Client: The target is the bacterial phosphocarrier protein HPr: MVEAKVILQNPTGLHARPASIFVTQAAKFKSDIFIVKDGKEVNAKSILNILAIGAKKGDEITLKIAGEDEKEALDTLVKLLEGLNE

The starting minibinder is: GDEDEDEFIDRLAEIAERAAARLRRSGGDFREARRALRRDLEDFFREFDPDDDDLEERMRALAA

Structure prediction before any mutation:
Amino acid sequence: MVEAKVILQNPTGLHARPASIFVTQAAKFKSDIFIVKDGKEVNAKSILNILAIGAKKGDEITLKIAGEDEKEALDTLVKLLEGLNE
Amino acid sequence: GDEDEDEFIDRLAEIAERAAARLRRSGGDFREARRALRRDLEDFFREFDPDDDDLEERMRALAA
């Protein structure tokens, strides 16, 4: 298992379109992927769970990833989150 | 191609926006929002690419 903390810098955080971009990429990996915010851990491959966590600009989230491609998934998804511009 | 990926994201974002609105109206009732999301995704996958072997698995994960 690998993990990383990311502070969301984009204006909308993980609302509809950023969440859709994230979950679409996350679904391509075989690993289990979770987002932790404020002590709540949710399945990051589920669009509804991502929307419900309510992560906004300036919020810190933790990606927890476990599986055969966990290192590649972490690298890709951290870069995706850091590259969001909407 | 790349245009297909952009179209997929745009349509998924519209579905996600509807799901978010339903969560707000229901005070966080996941059961109703999940049911409506699953229906929206089923309709979307029938139209977008019904022959993609991976789409059904992706839909199940997205609507979990």

Consultant: All structures and binding effects here are predictions, not experimental findings.

Client: What happens with I9→L, A13→Q, L23→H and R58→W in the binder?

Consultant: This mutant is a far poorer predicted binder, so the start remains the working design. Originally, I9 rests against HPr's R17, I21 and T24, A13 against its R17 and S20, and L23 against its L48, while R58 grazes its T24. The mutant cannot be placed reliably. Glutamine may crowd position 13, but no single change can be blamed.

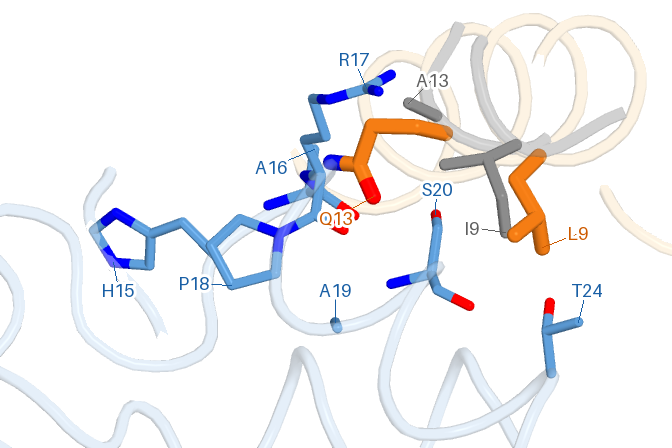
I9→L and A13→Q overlaid on the earlier pose near HPr's R17, S20 and T24, with old side chains gray, new ones orange and target residues blue. The close-ups each come from a single predicted structure, whose polar contacts are dashed; the discussion ignores those that don't recur across predictions.

Client: And D6→E, F30→Q and A61→S?

Consultant: They are predicted to stabilize the complex and are kept. On helix 2, Q30 retains the phenylalanine's contact with HPr's L48 but not with N49 or A52. E6 just reaches the target's R17, perhaps adding charge attraction, and position 61 still only brushes the target.

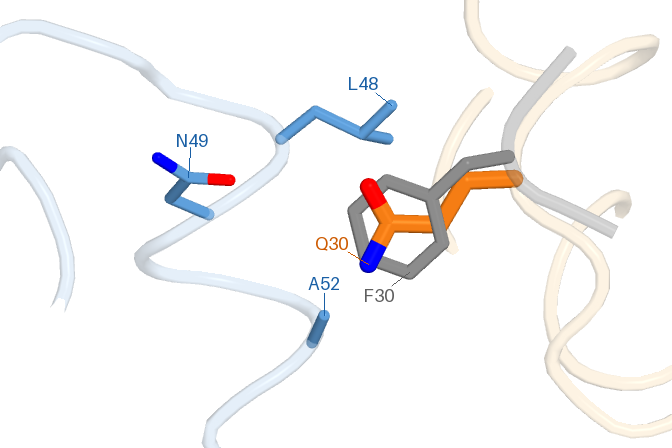
F30→Q beside HPr's L48, N49 and A52.

Client: What about M59→I and A63→I in helix 3?

Consultant: The modelled interaction gets stronger, and both carry forward. Position 59 stays off the target, while I63 now skims HPr's S46 and L48. The binder's L62 gains a backbone hydrogen bond to S46, and its L37 moves from HPr's I47 to L48, suggesting an indirect benefit from repacking.

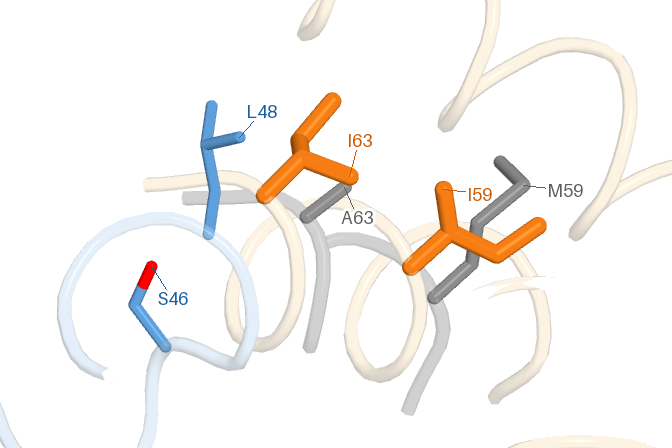
A63→I and M59→I with HPr's S46 and L48.

Client: Q30→M, D53→P and E57→R?

Consultant: This is a better predicted binder and becomes the working design. M30 keeps HPr's L48 and adds its A52, a nonpolar patch suited to methionine. Positions 53 and 57 make no lasting target contact before or after, though they could contribute through the fold.

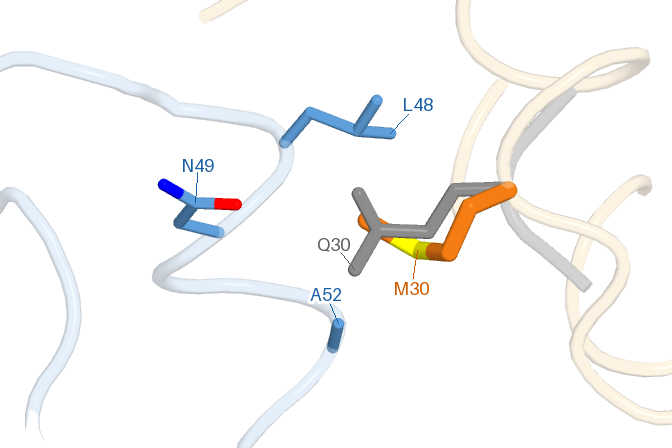
Q30→M near HPr's L48, N49 and A52.

Client: How do E5→N, A20→L and L23→F fare?

Consultant: They are predicted to destabilize the complex and are dropped. E5 lies against HPr's T24 and forms a salt bridge with its K28; the shorter, neutral asparagine does neither, a plausible cost. The enlarged residues 20 and 23 still meet the target's L51 and A52, respectively.

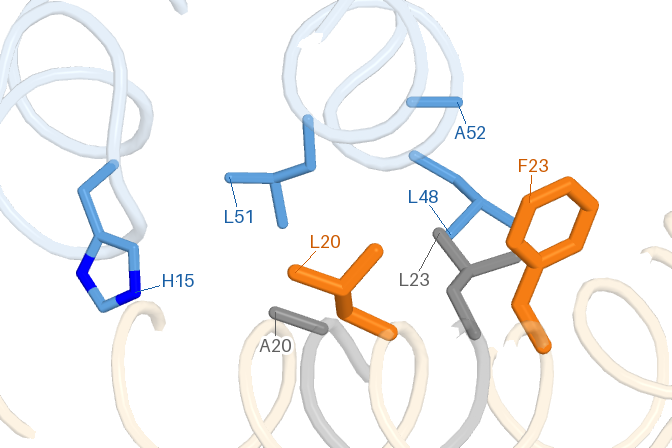
L23→F and A20→L near HPr's L48, L51 and A52.

Client: M30→K with S61→R?

Consultant: The modelled interaction is essentially unchanged, so neither is adopted. K30 keeps HPr's L48 and trades its A52 for a hydrogen bond to N49. Where serine made only light contact, R61 puts positive charge near the target's K45, possibly cancelling any gain.

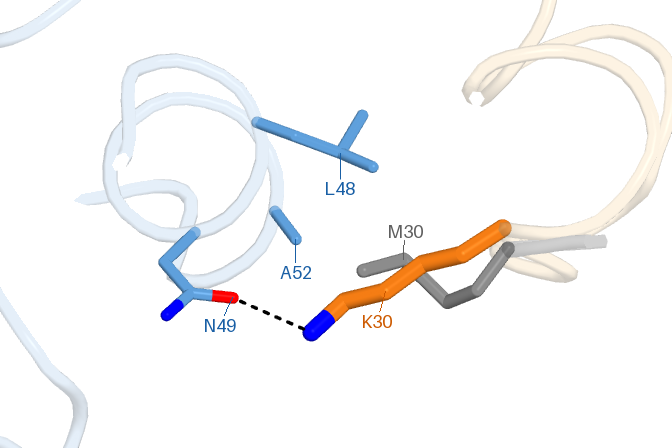
M30→K beside HPr's L48, N49 and A52.

Client: What do E7→R and R39→P do?

Consultant: The modelled interaction gets much weaker, and both are discarded. Neither position holds the target before or after, yet contacts elsewhere with HPr's T24, I47 and L51 disappear. Proline may disrupt helix 2, since it cannot donate the backbone hydrogen bond a helix needs.

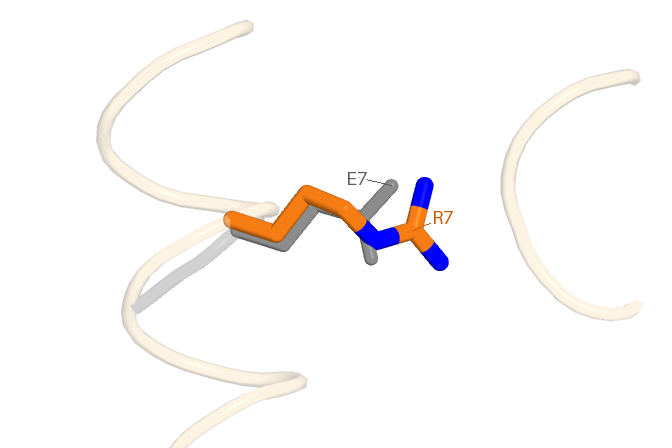
E7→R, with no target residue near enough to draw.

Client: And D10→E, R34→K and I63→W?

Consultant: They give a far poorer predicted binder, so the working design stands. D10 forms a salt bridge with HPr's R17, which the longer glutamate scarcely touches despite its identical charge. K34 preserves contact with the target's L48, while W63 loses isoleucine's light contacts. Salt bridge geometry may matter, though it is not isolated here.

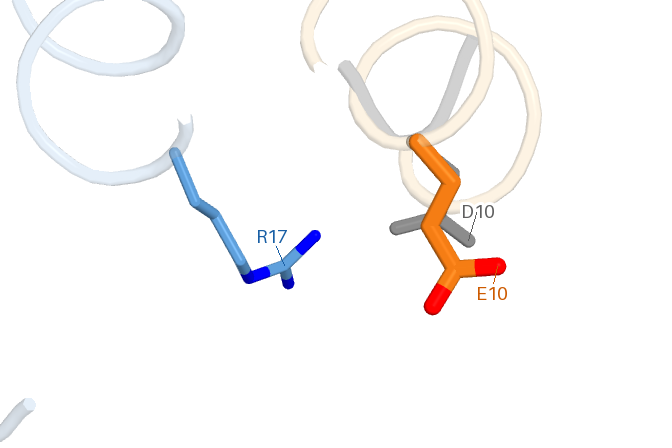
D10→E beside HPr's R17.

Client: What about E5→M, F8→W, L37→N and L62→F?

Consultant: These are predicted to destabilize the complex severely, and none is kept. No dependable pose emerges. In the working design, E5 and F8 meet HPr's T24, and L37 its L48. L62 nestles against the target's V23 and I47, with backbone hydrogen bonds to S46, I47 and L48. A rigid ring might displace that backbone.

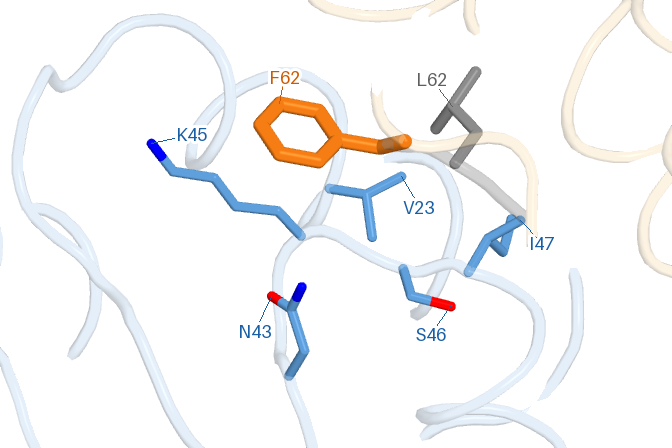
L62→F overlaid on the earlier pose near HPr's V23, S46 and I47.

Client: L12→Y, L37→K and A64→S?

Consultant: The modelled interaction gets weaker, so these are set aside. Y12 adds HPr's V23 to leucine's contacts with S20 and I47, K37 still meets its L48, and S64 loses alanine's faint contacts. The binder shifts, gaining a salt bridge to the target's R17 but losing the one to K28. Tyrosine's bulk may force that shift.

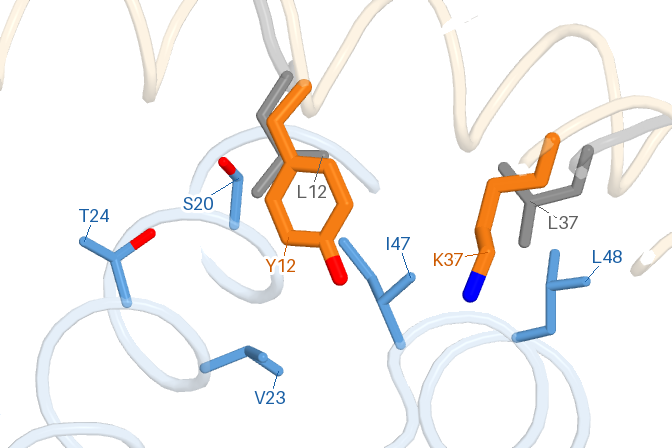
L12→Y and L37→K with HPr's S20, V23, I47 and L48.

Client: How about F8→V, L12→I and A13→S?

Consultant: The mutant is a much poorer predicted binder and is dropped. V8 hardly reaches HPr's T24, where phenylalanine rested. I12 keeps leucine's partners and S13 adds a hydrogen bond to the target's S20, but the binder's L62 loses its hold on V23 and S46. Valine and isoleucine branch near the backbone and may suit helix 1 less well.

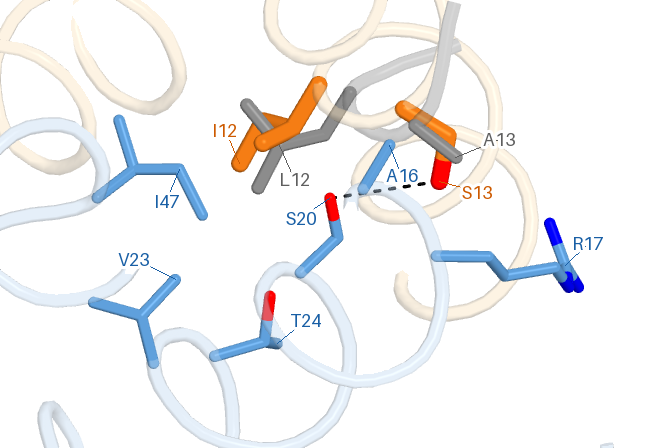
L12→I and A13→S near HPr's R17, S20 and I47.

Client: F8→Y, M30→Q, D49→F and L55→A?

Consultant: Together they are predicted to stabilize the complex, and all enter the working design. Y8 keeps a ring against HPr's T24, Q30 holds its L48 but gives up A52, and positions 49 and 55 remain off the target. These contacts do not explain the gain.

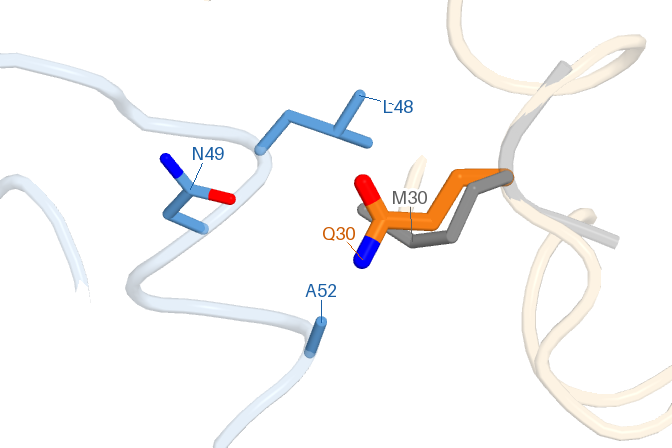
M30→Q beside HPr's L48, N49 and A52.

Client: What follows from I9→L, A13→E, L23→M and L62→K?

Consultant: The modelled interaction gets far weaker, and nothing carries forward. The mutant has no trustworthy pose. Previously, I9 meets HPr's I21 and T24, and L23 its L48, L51 and A52. Lysine would bring charge against the target's nonpolar V23 and I47, and glutamate may not fit alanine's space beside its R17 and S20.

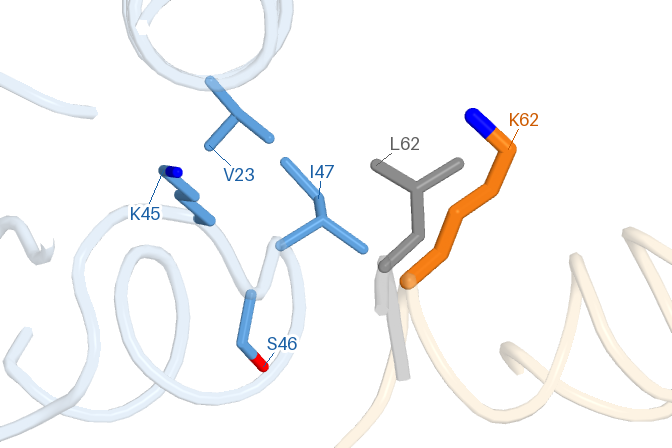
L62→K with HPr's V23, K45, S46 and I47.

Client: And L12→R, L23→F and L62→Y?

Consultant: This mutant is a far poorer predicted binder, so the working design stays. R12 swaps packing against HPr's S20 for a hydrogen bond to T24, while the binder's E5 and Y8 lose their contacts. F23 keeps only the target's A52. Y62 still meets V23 and I47 and bonds to S20, but loses the backbone bonds to S46 and L48. The new polar contacts apparently cannot compensate.

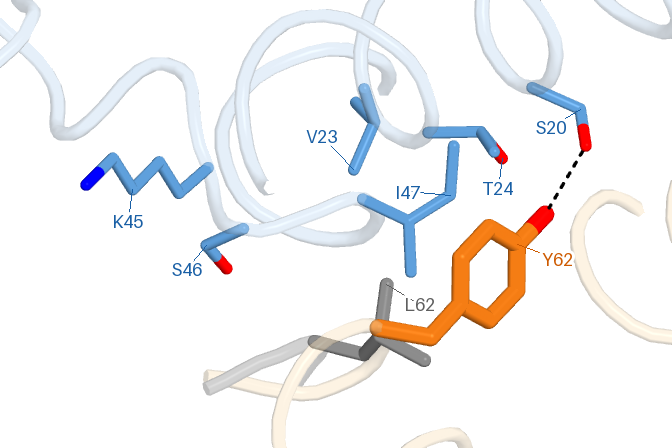
L62→Y among HPr's S20, V23, S46 and I47.

Client: E6→D, Y8→R and A16→L?

Consultant: They are predicted to destabilize the complex greatly and are rejected. In the working design, E6 forms a salt bridge with HPr's R17, Y8 covers its T24, and the binder's A16 sits against the target's A16 and I47. Leucine may overfill that space, though without a reliable pose this is conjecture.

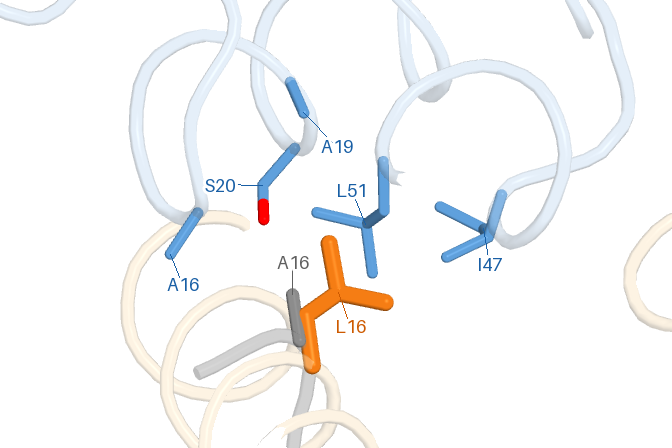
The binder's A16→L near HPr's A16, S20, I47 and L51.

Client: What about D4→F, A33→V and D43→R?

Consultant: Predicted binding stays about level, and they are not adopted. Positions 4 and 43 remain out of steady contact, and valine at 33 only grazes HPr's L48, as alanine does.

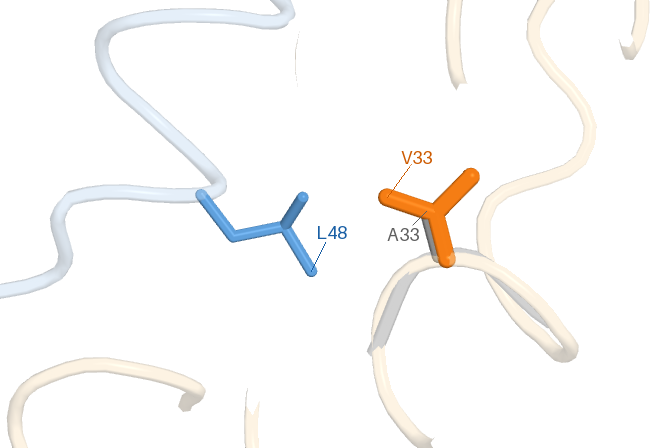
A33→V beside HPr's L48.

Client: Which design is best overall?

Consultant: The working design, a far better predicted binder than the start, carries D6→E, F8→Y, F30→Q, D49→F, D53→P, L55→A, E57→R, M59→I, A61→S and A63→I: GDEDEEEYIDRLAEIAERAAARLRRSGGDQREARRALRRDLEDFFREFFPDDPDAERRIRSLIA

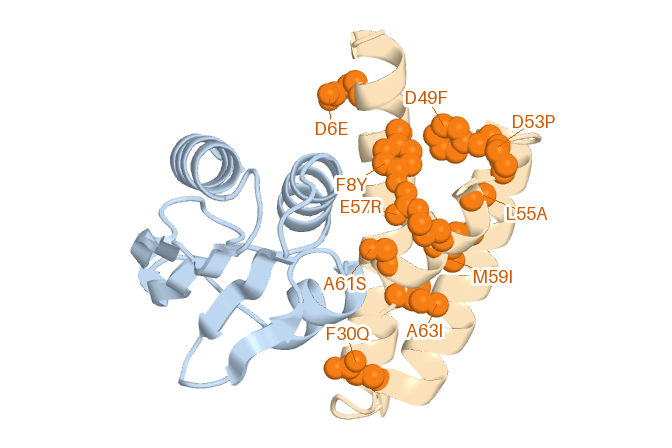
The final complex, with HPr pale blue, the binder pale orange and side chains differing from the start as orange spheres.

Client: So what does this target want?

Consultant: The changes come in groups, so individual preferences are inferences. Along helix 1, the predictions favor acidic E5 facing HPr's K28, and E6 and D10 facing its R17. They also favor an aromatic ring at 8, aliphatic I9 and L12, and small alanines at 13 and 16.

Around HPr's nonpolar I47 and L48, they favor leucines at binder positions 23, 37 and 62, with the backbone of 62 hydrogen-bonded to the target. Position 30 is more permissive, accepting glutamine, methionine or lysine. Mutants with bulk or charge at those leucines, larger residues at 13 or 16, or proline inside helix 2 are all poorer predicted binders, so these are the changes to avoid.